A minibinder against bacterial molybdopterin adenylyltransferase

The surface that this binder covered lay mainly along one helix of bacterial molybdopterin adenylyltransferase, with a strand and loop on one side and part of another helix on the other. Small hydrophobic side chains sat there among charged ones. All the structures and binding effects that follow were predicted by computer, and none was measured.

The target sequence: MSSPWPTALLVVSDRAARGERADETAEALRPVLAEHGFDLVHVRVVPDEREAIAVALHASARTHAVVLTTGGTGVAARDVTPEATREVLDVEVPGLGETMRARSLEKTPHALGSRALGGFMGGSLVLNLPGRPSGAVECFLFVAPALSHLIRVRRGPVSDSSHGEADRG

The starting binder, 85 residues long: QFYEDDEAAGALTRRDRRILRRIRFRYRRRARNGVATAQDLEILEEVEELEEADREHGKETEEEAEELEEEVEEEEEEEEEEERQ

Predicted starting complex, target first:
């Protein structure tokens, strides 16, 4: 049985960063992540600031196989999570954002405004989720069946002439 | 990338190193100018920790580090000069 993927969540919210509201998204995601082989081991609150988000993504990607964000993906003036994410991704995986938007549009026209995306920082998957708990759970579930395979493909076995550890990628 | 998970997770690319250096230079400038917020100082500290961890992995040579540092410093000085004009 494979160990679950260690997962961090960045809660992008100016109000939460100021201590003005409790974040409910982490607790909504935790059981759903666990059911799909992801272990939510770290939750961090980050203001809606491009550099703060980028630094937090770097820090979390160092020690987690998956870094999720919640919040800051719409069209409001302070919504900058996609820009921060795109800046740090090595490889963008357009199908992640496309699938979340397409599936969400079946439920609400408001999904048209979503700018969420996903991809890889090295071997770590980064995925933007909506800021509301129900939206975050729904969007994760839309892409969840494909995530472990994408991570394994990204990490790949060692491919040089030396002995490789093929199960570590 | 074909490195082991620990190496991949702990090793930064040249692009990552450039991004973090740019942030460090800008935030140190804010601190020197007396306009850094408490949030800015936390971000700066975290950047410095990330850079220290990367140096401990040993993937970047001293020559490469100095070259990139000079490139980023020059770029940021040029940006600062343009902003004053």
């Amino acid at each position: 049985m494979s160990s679950p993927w260690p997962t961090a969540l960045l809660v992008v919210s100016d109000r939460a960063a100021r201590g003005e509201r409790a974040d409910e998204t982490a607790e909504a995601l935790r059981p759903v992540l666990a059911e799909h082989g992801f272990d939510l081991v770290h939750v961090r609150v980050v203001p809606d600031e491009r550099e703060a988000i980028a630094v937090a993504l770097h820090a979390s990607a160092r020690t987690h196989a998956v870094v999720l964000t919640t919040g800051g993906t719409g069209v409001a003036a302070r919504d900058v999570t996609p820009e921060a994410t795109r800046e740090v991704l090595d490889v963008e995986v357009p199908g992640l954002g496309e699938t979340m938007r397409a599936r969400s549009l079946e439920k609400t026209p408001h999904a048209l405004g979503s700018r969420a995306l996903g991809g890889f920082m090295g071997g770590s998957l980064v995925l933007n989720l909506p800021g509301r708990p129900s939206g975050a759970v729904e969007c994760f579930l839309f892409v969840a069946p494909a995530l472990s395979h994408l991570i394994r493909v990204r990490r790949g076995p060692v491919s040089d002439s030396s002995h490789g550890e093929a199960d570590r990628g | 990338q074909f490195y082991e998970d620990d190496e991949a997770a702990g090793a930064l690319t040249r692009r990552d190193r450039r991004i973090l250096r740019r942030i460090r230079f800008r935030y140190r400038r804010r601190a020197r100018n007396g306009v850094a917020t408490a949030q800015d100082l936390e971000i700066l500290e975290e950047v410095e920790e990330l850079e220290e961890a990367d140096r401990e992995h040993g993937k970047e040579t001293e020559e490469e580090a100095e070259e990139l540092e000079e490139e980023v410093e020059e770029e940021e000085e040029e940006e600062e000069e343009e902003e004053r004009q």

Each mutant was made from the best binder so far, which we'll call the incumbent, and compared with it.

1. We began with Leu20 to Gln in the binder's first helix, plus Val47 to Asn and Leu50 to Ala in its second. Leu20 had rested on the target's His58, Val47 on Val55, and Leu50 on His58, Ala59 and Arg62. Predicted binding went down, and the incumbent stayed. The mutant could not be placed reliably on the target. Polar or smaller side chains probably left this greasy patch poorly covered, though we couldn't single out one mutation.

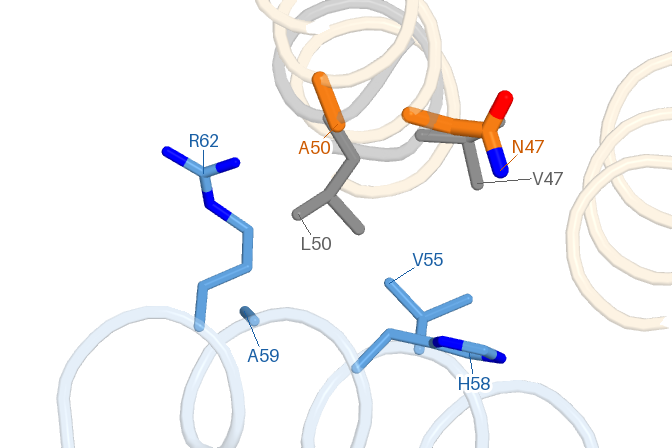
Leu50 to Ala and Val47 to Asn, overlaid on the earlier pose near the target's Val55, His58, Ala59 and Arg62, with old side chains gray, new ones orange and target residues blue. The close-ups each come from a single predicted structure, whose polar contacts are dashed; only those that persist from model to model count as bonds in the text.

2. Next came Phe2 to Leu, at a binder loop position with no lasting hold on the target. The modelled interaction was preserved, and the mutation was not kept. Leu2 only grazed the target's Val158, so neither side chain seemed to contribute much.

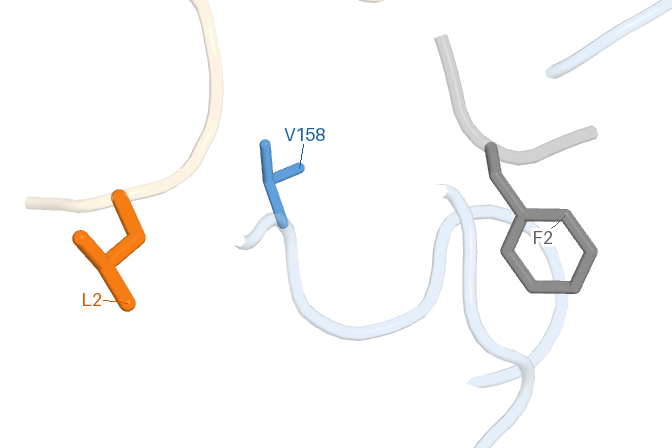
Phe2 to Leu near the target's Val158, with the old binder overlaid on the new pose.

3. This mutant combined Leu20 to Ala with Arg22 to Pro. In the binder's first helix, Leu20 had leaned on the target's His58, and Arg22 had formed a salt bridge with Glu87. The incumbent remained the better predicted binder. No dependable pose emerged for the mutant. Proline disrupts helical hydrogen bonding and carries no charge, while alanine offers little packing surface, so either could have hurt.

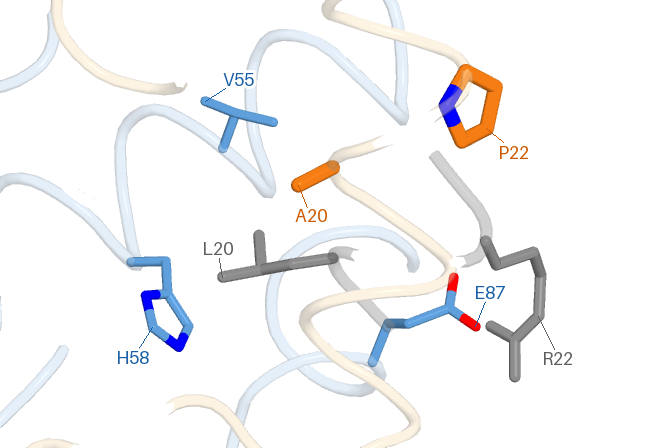
Leu20 to Ala and Arg22 to Pro, with the target's Val55, His58 and Glu87.

4. Then we had Tyr3 to Phe, in the binder's loop, and Ile19 to Leu, in its first helix. Tyr3 had made no consistent contact, while Ile19 had lain against the target's Glu87. The mutant was predicted to engage the target more strongly and became the incumbent. Phe3 packed on the target's Arg155, and Leu19 stayed on Glu87. The binder's Arg15 also gained contact with the target's Val88, while Leu20 left His58. Dropping the hydroxyl may have helped the ring settle against arginine, but leucine could equally have mattered.

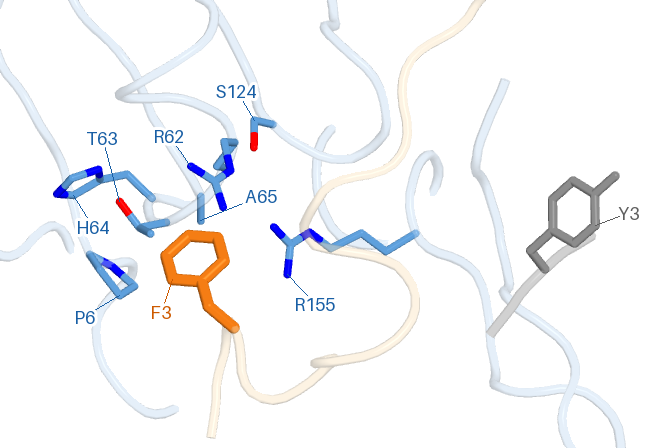
Tyr3 to Phe near the target's Pro6, Thr63, His64 and Arg155, with the old binder overlaid on the new pose.

5. Here the mutations were Arg26 to His and Glu46 to Lys, one in each binder helix. Both residues had formed salt bridges, Arg26 with the target's Glu51 and Glu46 with its Arg44. Computed binding fell sharply, and the pair was dropped. The mutant's position on the target was uncertain. Lysine would put a positive charge opposite arginine, and histidine, short and mostly neutral, would be a poor partner for glutamate.

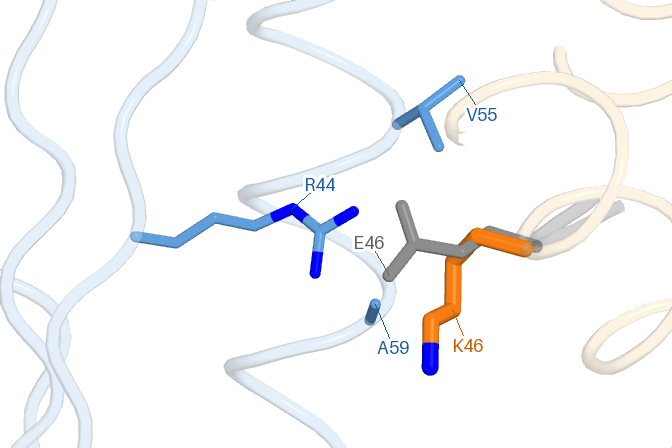
Glu46 to Lys, with the target's Arg44, Val55 and Ala59.

6. Asp5 to Ser, Ile23 to Leu and Gln39 to Ser came together. The binder's Asp5 had no regular partner, but Ile23 had packed on the target's Glu51 and Val55. Gln39 had hydrogen bonded to the target's Val45 backbone and touched Pro47. The predicted interaction was greatly weakened, so the incumbent stood. Again there was no trustworthy pose. Serine may have been too short to replace glutamine, or leucine's different branching may have fitted poorly against Val55.

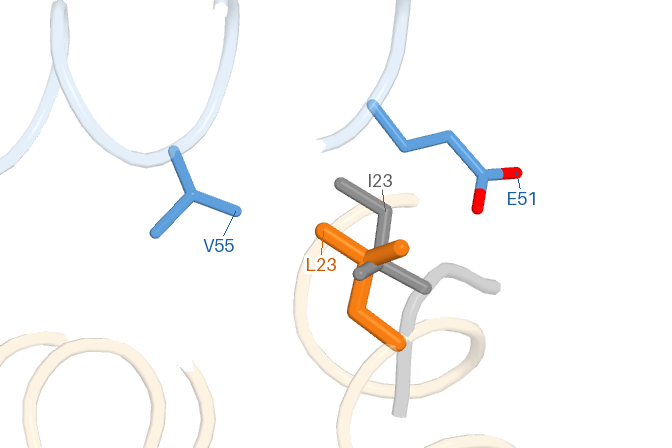
Ile23 to Leu, with the target's Glu51 and Val55.

7. Asp16 to Thr was a single mutation in the binder's first helix, where the aspartate had sat against the target's His58. The incumbent was by far the better predicted binder and stayed. The mutant had no convincing placement. A carboxylate can be a good partner for a histidine ring, and the neutral, branched threonine presumably could not fill that role.

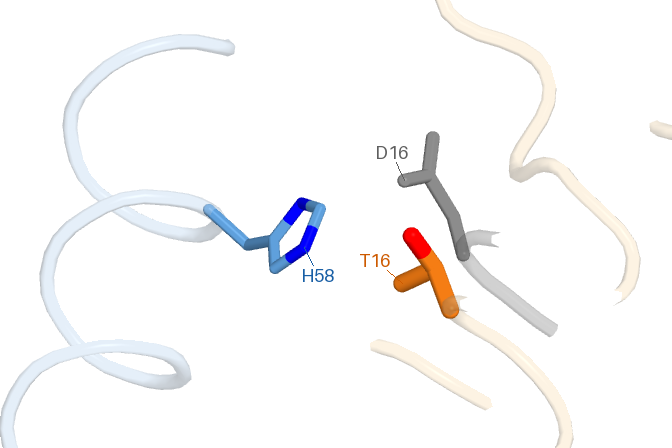
Asp16 to Thr beside the target's His58.

8. Ala8 to Met changed a binder loop residue that had made no steady contact. The mutant was expected to engage the target about as strongly as the incumbent, and was not carried forward. Although the pose shifted, Met8 found no lasting partner, so its extra hydrophobic surface apparently went unused.

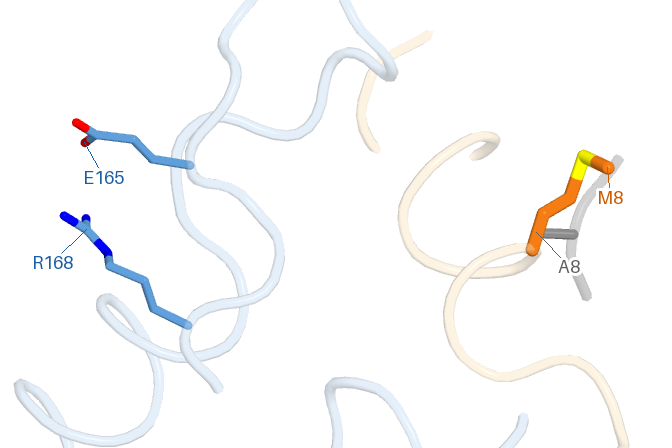
Ala8 to Met, with the target's Glu165 and Arg168.

9. We came to Asp40 to His, in the binder's second helix. The aspartate had stood close to another negative charge, the target's Glu49. Predicted binding went up, and this mutant took over as incumbent. His40 hydrogen bonded to Glu49 and packed against it. The likely explanation was that one mutation had both removed a repulsion and supplied a hydrogen bond donor.

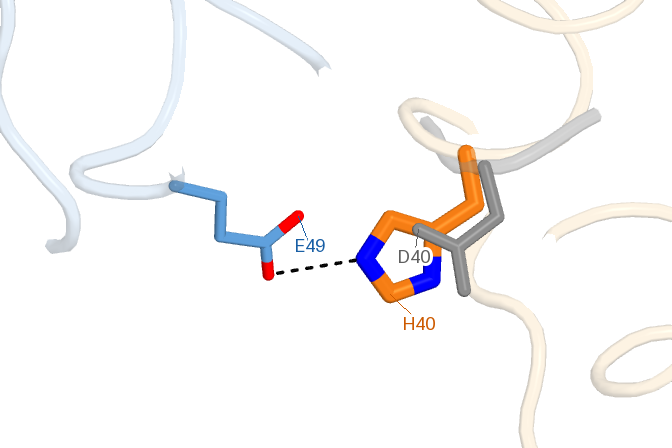
Asp40 to His beside the target's Glu49.

10. This mutant carried Asp6 to Gly and Leu12 to Met in the binder's loop, and Glu46 to Asp in its second helix. Asp6 had lacked a stable contact, Leu12 had brushed the target's His58, and Glu46 had paired with Arg44. The modelled interaction was strengthened, and all three were kept. Asp46 retained the salt bridge and also packed on the target's Ala59, Gly6 grazed Arg62, and Met12 had no steady partner. The pose shifted, bringing the binder's Phe3 onto the target's Gly123 and Arg155, and Leu19 onto Glu51, while Arg15 lost its hold on Val88 and Leu89. A shorter acid may have let the helix sit closer, but the credit belonged to the set.

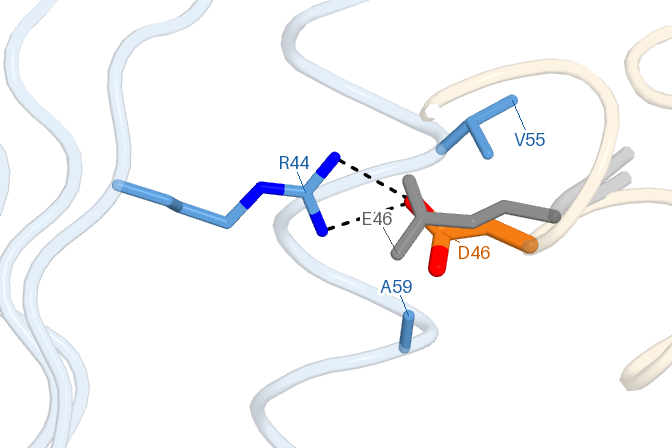
Glu46 to Asp, with the target's Arg44, Val55 and Ala59.

11. Next were Asp5 to Asn in the binder's loop, and Arg15 to Lys and Arg22 to Trp in its first helix. Asp5 had skimmed the target's Arg155, Arg15 had touched Glu87 and hydrogen bonded to its backbone, and Arg22 had by now paired with Glu51. The incumbent was outperformed in the prediction, and this mutant replaced it. Lys15 formed a salt bridge with the target's Glu87, Trp22 lay on Glu51, and Asn5 made no lasting contact. Glu51 lost its salt bridges to both Arg22 and Arg26 of the binder. The new charge pair and the broad indole ring may have more than compensated.

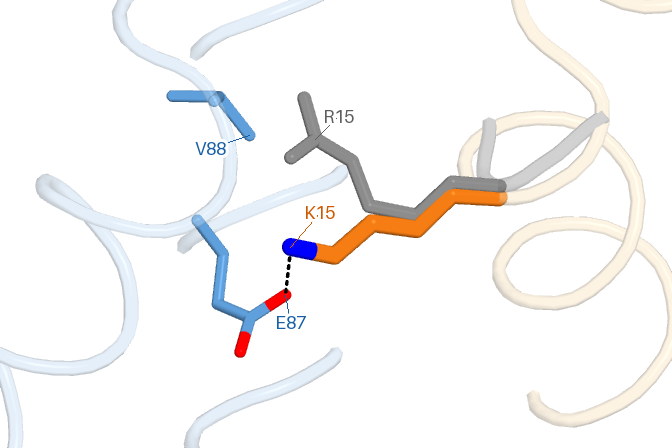
Arg15 to Lys, with the target's Glu87 and Val88.

12. Ile43 to Thr and Leu50 to Ile both fell in the binder's second helix. Ile43 had covered the target's Ala52 and Val55, and Leu50 had covered His58, Ala59 and Arg62. The mutant was predicted to engage the target far less strongly and was set aside. Ile50 kept the same neighbours, but Thr43 reached only Val55. In a shifted pose, the binder's Gln39 met the target's Pro47, while Met12, Lys15 and Leu19 lost their contacts with His58, Glu87 and Glu51, respectively. Poorer hydrophobic fit on one helix may have unsettled the other.

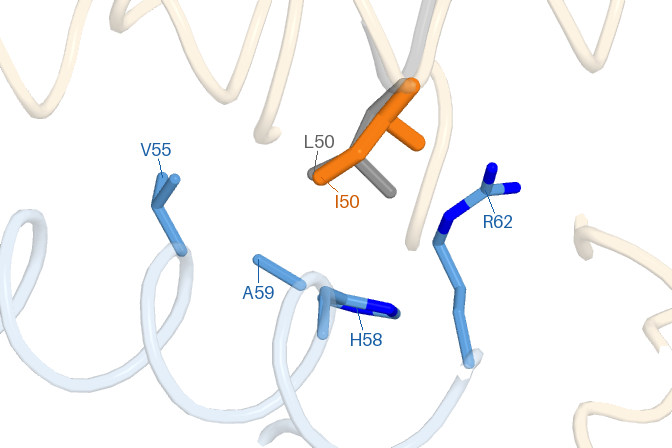
Leu50 to Ile, with the target's Val55, His58, Ala59 and Arg62.

13. This mutant joined Glu7 to Leu, Gln39 to Asn and Leu50 to Ile. The binder's Glu7 had no fixed partner, Gln39 had packed on the target's Ala17 and Val45, and Leu50 on His58, Ala59 and Arg62. Computed binding dropped steeply, leaving the incumbent in place. Leu7 grazed the target's Arg155, Asn39 moved to Pro47, and Ile50 retained leucine's partners. The binder's Phe3 gained the target's Pro6, but Met12 lost His58, Lys15 lost Glu87, and Ile23 lost Ala52. Isoleucine's branching near the backbone was a recurring suspect, though an unproven one.

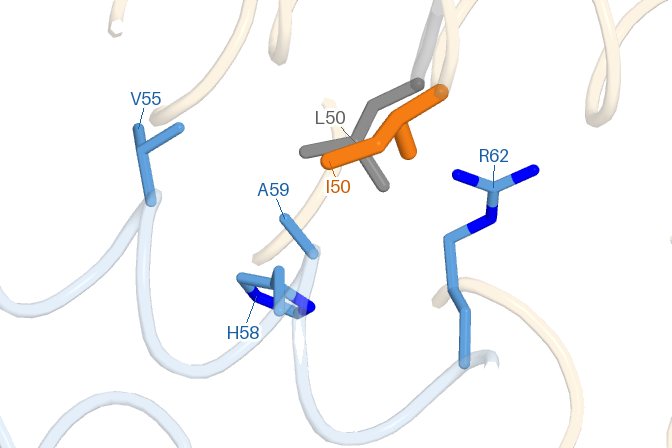
Leu50 to Ile, again among the target's Val55, His58, Ala59 and Arg62.

14. Gln39 to Asn was then tried alone, shortening the binder side chain that had rested on the target's Ala17 and Val45. The predicted interaction was weakened, and glutamine stayed. Asn39 touched Ala17 and hydrogen bonded to its backbone, but no longer reached Val45, and the binder's Lys15 lost its salt bridge to the target's Glu87. Glutamine's length seemed to matter. This loss was smaller than the previous mutant's, suggesting that the other mutations there had added harm.

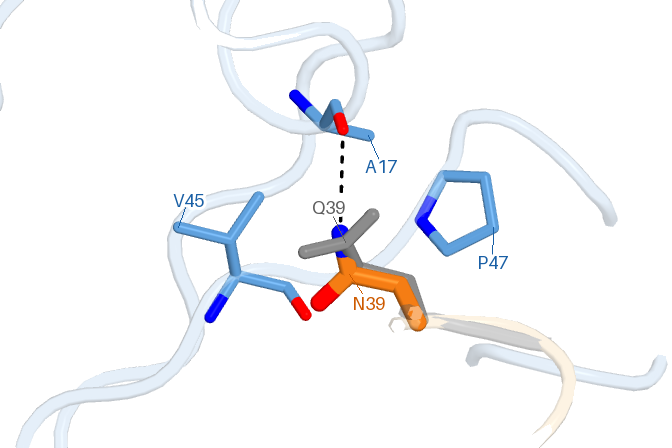
Gln39 to Asn, with the target's Ala17, Val45 and Pro47.

15. Here we had Gln1 to Leu, Asp16 to Asn and Leu50 to Phe. The binder's Gln1 had brushed the target's Pro6, Asp16 had packed on and hydrogen bonded to His58, and Leu50 had lain across His58, Ala59 and Arg62. The incumbent was much the better predicted binder and was retained. Phe50 kept those partners, but Asn16 scarcely reached His58. The pose moved, with Leu1 packing on the target's Ala61 and Arg62 and making a backbone hydrogen bond to His58. The binder's Phe2 also arrived at His58 as Met12 left it. Losing the carboxylate probably hurt, as with threonine, and phenylalanine's bulk may have contributed.

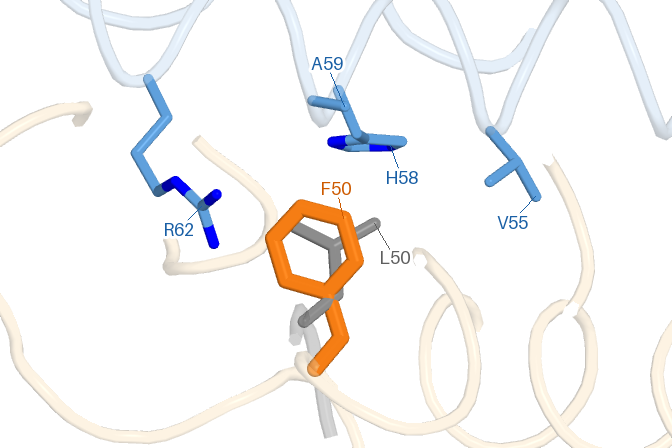
Leu50 to Phe, with the target's Val55, His58, Ala59 and Arg62.

The best design overall was mutant 11, which also carried the mutations of mutants 4, 9 and 10. It had a confidently modelled interface and was predicted to bind far better than the starting binder.

Its sequence: QFFENGEAAGAMTRKDRRLLRWIRFRYRRRARNGVATAQHLEILEDVEELEEADREHGKETEEEAEELEEEVEEEEEEEEEEERQ

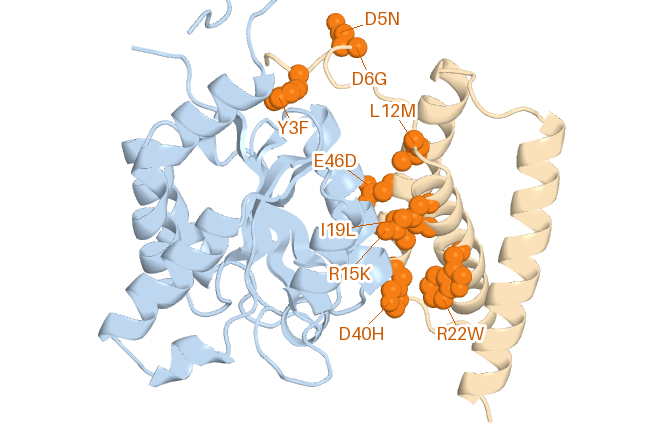
The final complex, with the target pale blue, the binder pale orange and side chains that differ from the start as orange spheres.

So what did this target want? The predictions favored hydrophobic cover for its central helix, with the binder's Leu19, Ile23, Ile43 and Val47 gathered around the target's Val55, and Leu50 across His58, Ala59 and Arg62. Every mutant that replaced Leu50 fared worse, although none changed it alone.

Around that core, they favored matched polar partners. The clearest cases, from single mutations, were the binder's Asp16 at the target's His58, His40 at Glu49, and the long Gln39 reaching Ala17 and Val45. The final model also paired the binder's Asp46 with the target's Arg44, Lys15 with Glu87, and Tyr27 and Arg30 with Glu49, and laid Trp22 on Glu51 and Phe3 on Thr63 and His64.

The predictions argued against like charges facing the target's Glu49 or Arg44. On the binder, they disfavored neutral replacements for Asp16, shorter side chains at position 39 and, less certainly, polar residues in the core or proline in the first helix. Hydrophobic swaps at loop positions 2 and 8 brought no predicted gain.